# A minibinder on the strand edges of Topoisomerase II

The binder covers a surface of Topoisomerase II from Alteromonadaceae (possibly a single domain) where exposed strand edges lie beside a short helix, and nonpolar patches mix with charged side chains. Every structure and binding outcome here is a computed prediction, with nothing measured.

Target: MLTYYFSVSLTYEECRVLYLPKNNAVVVIEERGKRIQIPAKNLRPFVSQTGLRGRFRLQVSEDKKLLSLDRVS

Starting design, a 92-residue minibinder: MSNVEIKLGLSKEQRDRLFDAAGFDPEPFKYTEHDFDGIRTEDEPENSIYISYDEEDEIVYIEAVYEDSDGDIVKKESEVPYSIFIEIIKIQ

Backbone model:
């Protein structure tokens, strides 16, 4: 199991592109510098009236399957 | 430093209109349909479009990336107004 931490701070208006009719992905730089592409649908539940904000824990299997994604602060 | 970009899964019609608005030559950039259903940690996939949005200036920054015949990564950058970008993305 691989664990990554990353932070996101997007305003509500900046998040509007996450609701586009075609699928999109969010690209983040996790805390050790690795570039990670995350399907926008996996981050959508965390969008609120203030946008998409927080520090997240991402857990993936050794073959890169999503095990969990949680906001930790 | 903002580390967040959006990688777009566009239809061919949306891609062509975005390139026209951005002033990109579509010839070296092969259209690729993207399917975002899993986590990826690989570097720079071929024929990709990334954006970031500057809410203050209402500008969408666009980066188009492809791999040339020598294997070198080529990046083209442009800006379009947010209002123009949204009209293009609404096309089915």
């Amino acid at each position: 199991m691989l664990t990554y931490y990353f932070s996101v701070s997007l305003t509500y208006e900046e998040c509007r592109v996450l609701y586009l009719p075609k699928n999109n992905a969010v690209v983040v730089i996790e805390e050790r510098g690795k570039r990670i592409q995350i399907p926008a649908k996996n981050l959508r539940p965390f969008v609120s009236q203030t946008g998409l904000r927080g520090r997240f824990r991402l857990q993936v299997s050794e073959d890169k399957k999503l095990l969990s994604l949680d906001r930790v602060s | 430093m903002s580390n967040v970009e959006i990688k777009l899964g566009l239809s061919k019609e949306q891609r062509d209109r975005l390139f026209d608005a951005a002033g990109f030559d579509p010839e070296p950039f092969k259209y690729t349909e993207h399917d975002f259903d899993g986590i990826r940690t690989e570097d720079e996939p071929e024929n990709s479009i990334y954006i970031s949005y500057d809410e203050e200036d209402e500008i969408v920054y666009i980066e188009a990336v492809y791999e040339d015949s020598d294997g070198d990564i080529v990046k083209k950058e442009s800006e379009v107004p947010y209002s123009i970008f949204i009209e293009i993305i609404k096309i089915q």

Each mutant is built on the working design, the best so far, and ranked against it. Edits always name binder residues.

## The binder's first strand

I6->K + L8->F + G9->F + Y53->F ranks far lower, with no reliable pose. Originally, binder I6 rests against target V17, N24 and V26, while binder G9 makes backbone hydrogen bonds to target N23 and N24. Burying a charge or crowding the glycine site could each be responsible.

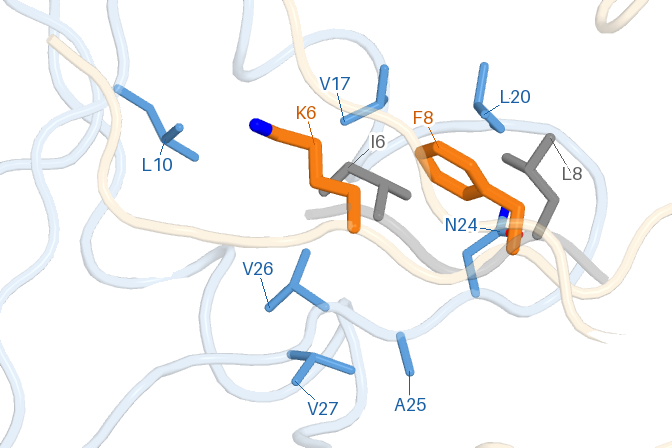
I6->K + L8->F near target V17, N24 and V26, with old side chains gray, new ones orange and target residues blue. Here and below, any dashes link polar atoms that lie close in one sampled model; the text follows the consensus of the predictions, so the two can differ.

I6->L + L8->H also ranks far lower and has no dependable pose. Leucine preserves the nonpolar character of position 6, so either shape matters there or histidine suits position 8 poorly, although binder L8 only grazes the target.

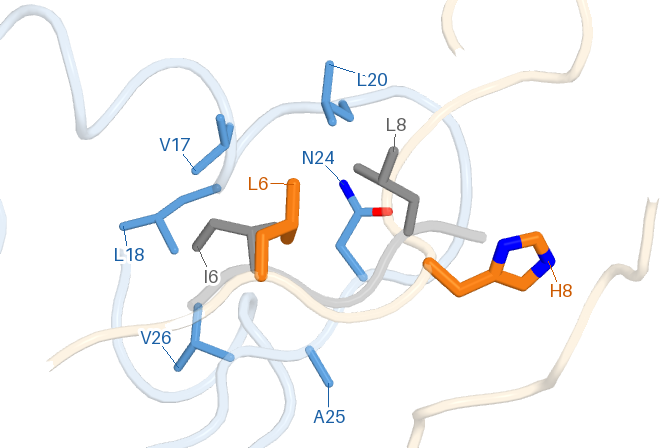
I6->L + L8->H near target V17, L20, N24 and V26.

## The long loop and second strand

F36->P + R40->L ranks lower. Binder L40 keeps the backbone pairing with target Q37, but the smaller P36 loses the phenyl ring's contact with that residue. Binder G9 also loses its backbone bond to target N23, suggesting that the disturbance spreads.

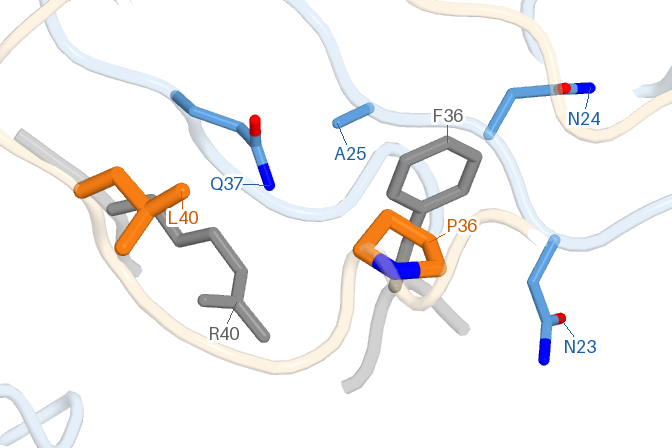
F36->P + R40->L beside target N23, N24, A25 and Q37.

H34->Q + Y53->F ranks higher and becomes the working design. Without its hydroxyl, the second-strand ring leaves target E13 but stays against target E14. Loop position 34 still only brushes target N23, while binder D35 gains a hydrogen bond there and the binder's second helix gains contacts with target E13 and R16. Neither edit can be credited alone.

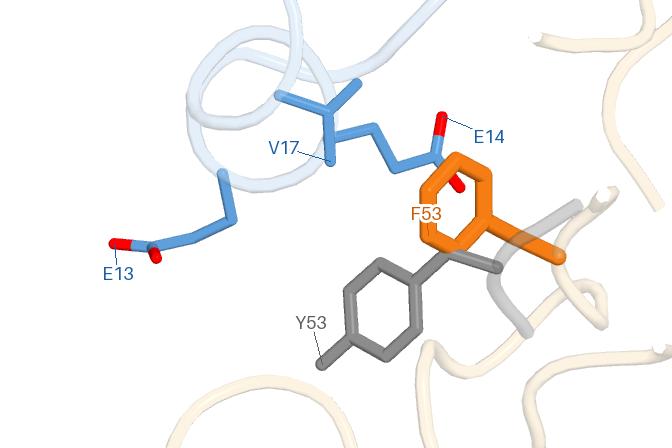
Y53->F beside target E13, E14 and V17.

With E5->K + R40->Y + F53->Y + I89->L, the mutant ranks lower. Binder K5 keeps its backbone pairing with target V27 but loses the salt bridge to target R35, a plausible cost of reversing the charge. The restored tyrosine regains target E13, and the other edits preserve their contacts.

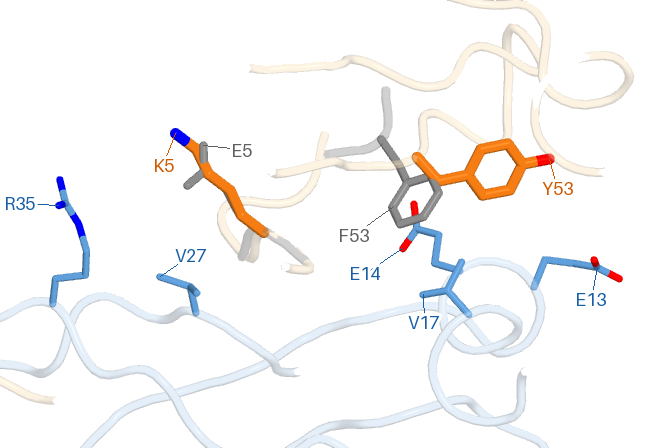
E5->K + F53->Y near target E13, E14, V27 and R35.

R40->K + E42->D ranks about level, and the working design stays. Lysine pairs with target Q37 through its backbone, just as arginine does. Binder D42 comes only faintly into contact with target K34.

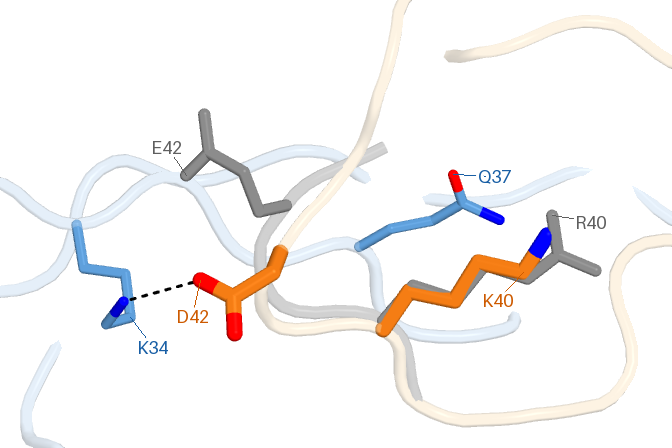
R40->K + E42->D beside target K34 and Q37.

## Around target N23, N24 and the helix

The mutant L8->Q + G9->A + R40->K + Q92->N ranks far lower. Binder Q8 gains a hydrogen bond to target N24, but A9 loses glycine's backbone bond to it. Since R40->K is tolerated in the previous mutant and binder Q92 is peripheral, suspicion falls on positions 8 and 9. The loop may need glycine's conformational freedom.

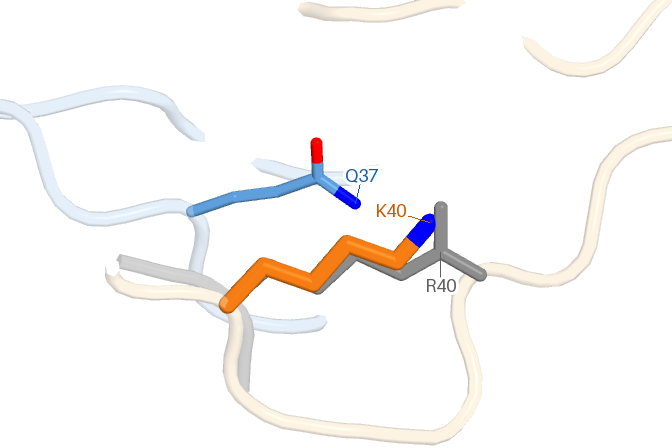
R40->K beside target Q37.

G38->T + I86->Y leaves the rank essentially unchanged and is not kept. On the second helix, binder Y86 hydrogen-bonds to the backbone of target E13, but binder Y82 gives up that same bond, so the gain may be only an exchange. Loop position 38 remains in marginal contact.

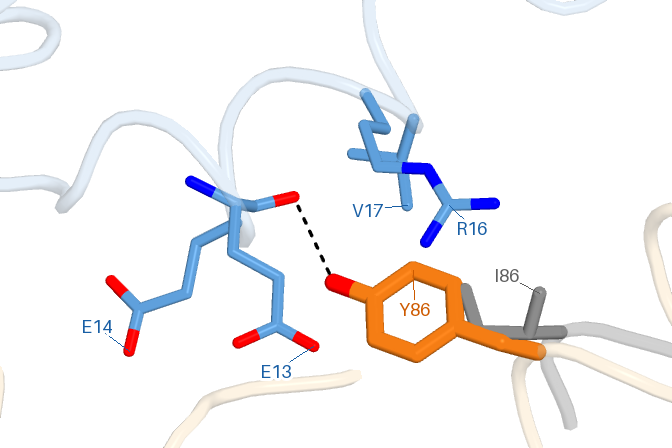
I86->Y beside target E13, E14, R16 and V17.

E5->K + R40->Y + F53->Y + D57->K ranks far lower. The salt bridge to target R35 disappears again, and binder K57 abandons aspartate's hydrogen bond to target T11 and contact with target E14. The similar mutant carrying I89->L instead of D57->K falls less, suggesting that aspartate is useful despite the nearby negative charge.

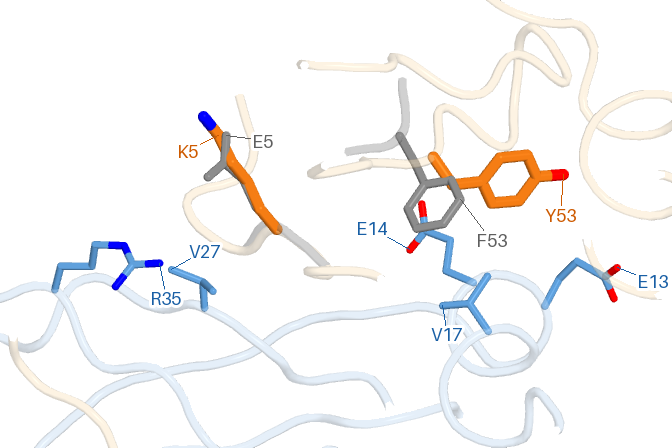
E5->K + F53->Y near target E13, E14, V17 and R35.

For S2->D + D37->Y + E44->N + I51->H, the rank is far lower. Binder Y37 hydrogen-bonds to target N23 but forfeits the salt bridge to target K41, and binder D35 loses its own bond to that asparagine. Binder H51 withdraws from target V17. The lost charge pair is one possible cause.

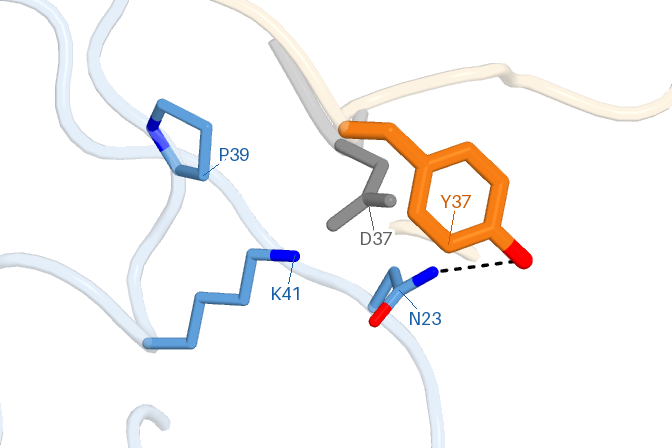
D37->Y beside target N23, P39 and K41.

## The loop along the target's strand edge

F36->W + R40->K + E42->D + I89->L ranks higher, and all four edits enter the working design. Binder W36 touches fewer residues than phenylalanine but forms a backbone hydrogen bond with target N23. Binder D42 now makes a salt bridge to target K34, G38 bonds to target Q37, and L89 stays against target L20. Because R40->K + E42->D alone changes little, the gain probably needs tryptophan, leucine or both, perhaps through a reseated loop.

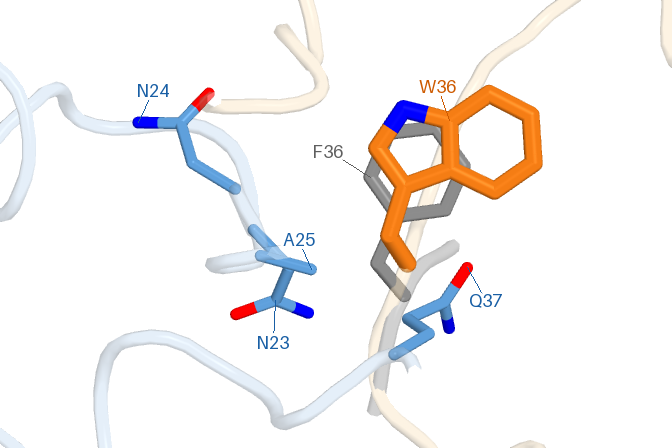
F36->W beside target N23, N24, A25 and Q37.

D35->I + D37->P + K40->G + D70->P ranks lower. Removing the loop aspartates costs the hydrogen bond to target N23 and the salt bridge to target K41. Binder G40 still pairs with target Q37 but has no side chain to lay against it, and binder W36 loses its backbone bond. Position 70 stays outside the interface.

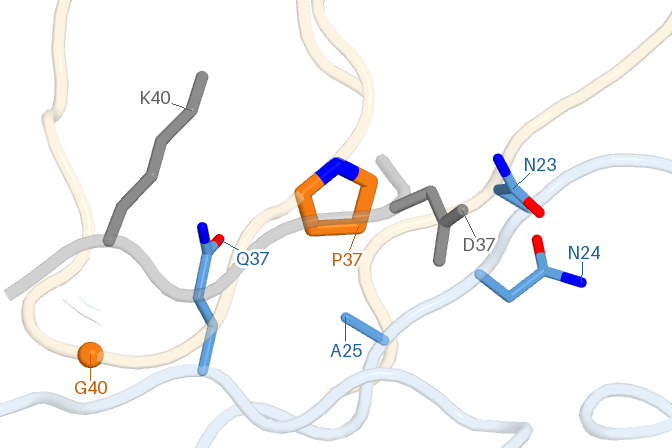
D37->P + K40->G near target N23, A25 and Q37, with the old binder overlaid on the new pose.

E5->D + I39->M + F53->W + I86->T ranks far lower. The shorter D5 no longer bridges to target R35, so charge alone seems insufficient. Binder M39 trades target I38 and P39 for L66, and T86 leaves target R16. Binder W53 reaches target V17, but nearby binder D57 loses its contacts.

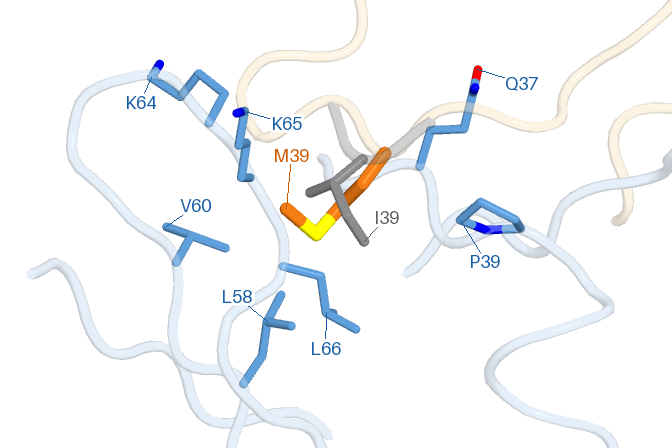
I39->M near target P39, L58, V60 and L66.

The pair E33->F + I91->M ranks lower. Phenylalanine gives up the salt bridge to target K22 and finds no replacement, while binder D35 releases target N23. Position 91 has no lasting contact either way, so the loop edit is the likelier cause.

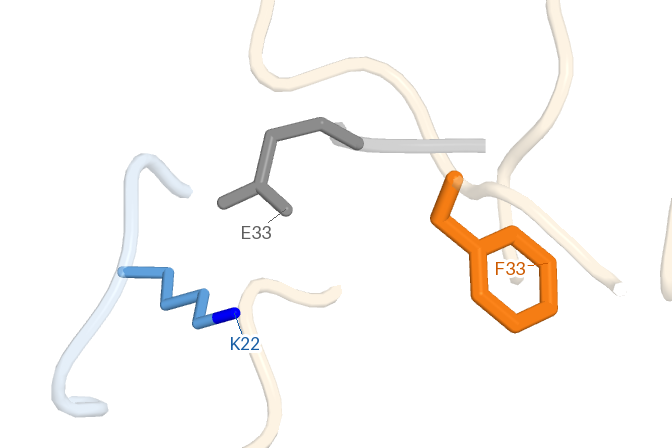
E33->F beside target K22.

## The binder's strands and their flanks

N3->H + D43->Q + F53->Y + D57->Y ranks far lower. Neutral binder Q43 still touches target R35 but cannot form aspartate's salt bridge. Binder Y57 hydrogen-bonds to target T11 and E14 and removes a like-charge pairing, yet these apparent gains do not rescue the mutant.

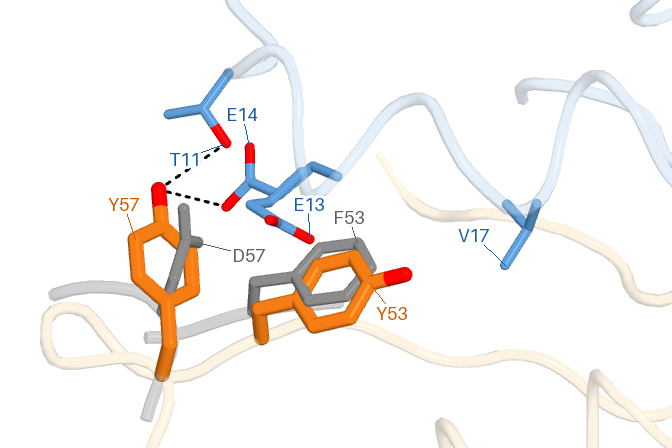
D57->Y + F53->Y near target T11, E13 and E14.

V4->A + E5->T + Y31->R + Y50->F likewise ranks far lower. The small binder A4 retains target L10 but loses V8 and V26, and binder T5 lacks the salt bridge to target R35. Binder F50 adds contact with that arginine, apparently without making up for the losses.

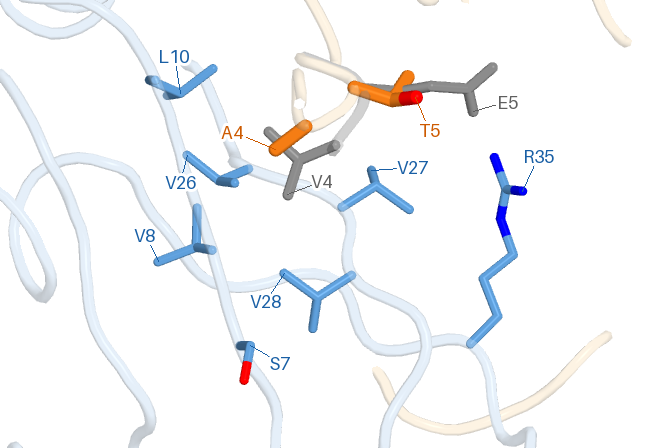
V4->A + E5->T near target V8, L10, V26 and R35.

With V4->T + I6->F, the design ranks lower. The bulky binder F6 extends its reach from target V17 to L10, L18 and V26, but the more polar T4 loses target V8 and V26, and binder D57 detaches. Filling more of this nonpolar patch may displace neighbouring residues.

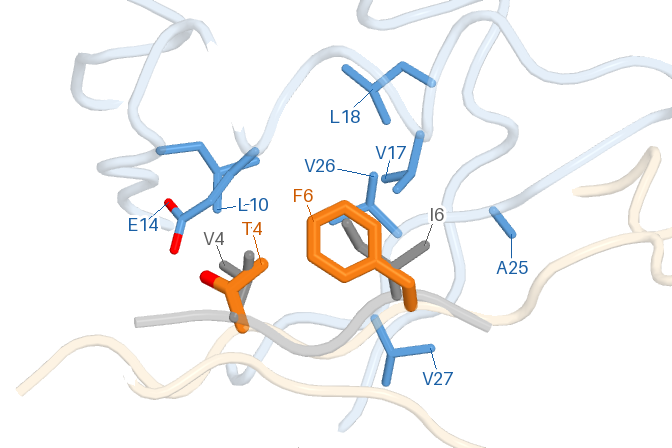
I6->F + V4->T near target L10, V17, L18 and V26.

E46->Q + Y50->F + F53->I + Q92->W ranks far lower. Binder F50 and I53 keep their partners, target V27 and E14, and W92 gains target P21. These contacts do not explain the drop, though lost hydrogen bonds from binder G38 and D57 may contribute.

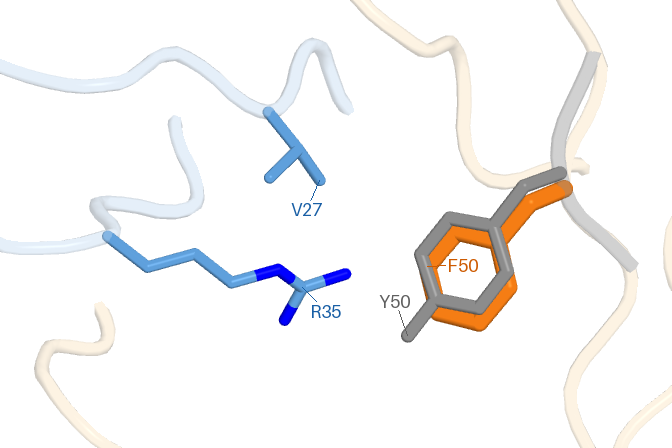
Y50->F beside target V27 and R35.

## The interface as a whole

The best design carries H34->Q + F36->W + R40->K + E42->D + Y53->F + I89->L. It ranks far higher than the start, with a confidently predicted interface.

Final design: MSNVEIKLGLSKEQRDRLFDAAGFDPEPFKYTEQDWDGIKTDDEPENSIYISFDEEDEIVYIEAVYEDSDGDIVKKESEVPYSIFIEILKIQ

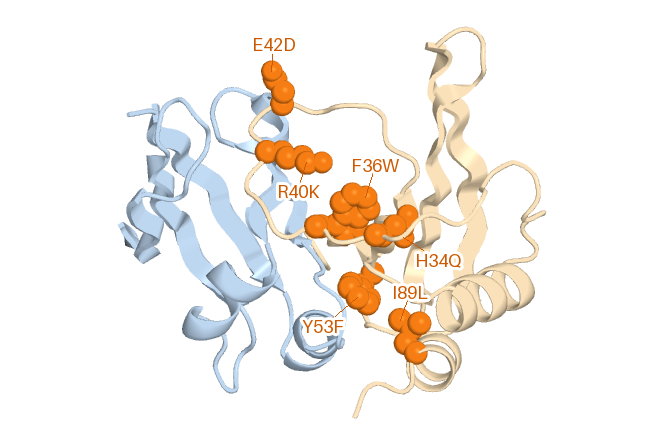
The final complex, with the target pale blue, the binder pale orange and side chains that differ from the start as orange spheres.

The predictions favor backbone pairing from binder E5, K7, W36 and K40 to target V27, A25, N23 and Q37, respectively, with glycine retained at binder position 9. Branched nonpolar side chains suit binder V4 and I6, against target V8, L10, V17 and V26, and binder I39, against target I38, P39, L58 and V60. Along the target's helix and adjoining loop, the favored set is binder F53, Y82, F85, I86 and L89.

Acidic side chains are favored around this core: binder E5 and D43 for target R35, E33 for target K22, D37 for target K41 and D42 for target K34. Binder D35 and D57 add hydrogen bonds to target N23 and T11.

Because edits come in groups, these preferences remain inferences. The predictions argue against shortening binder E5, removing the acidic partners, replacing binder L8 or G9, or adding bulk merely to touch more of the target.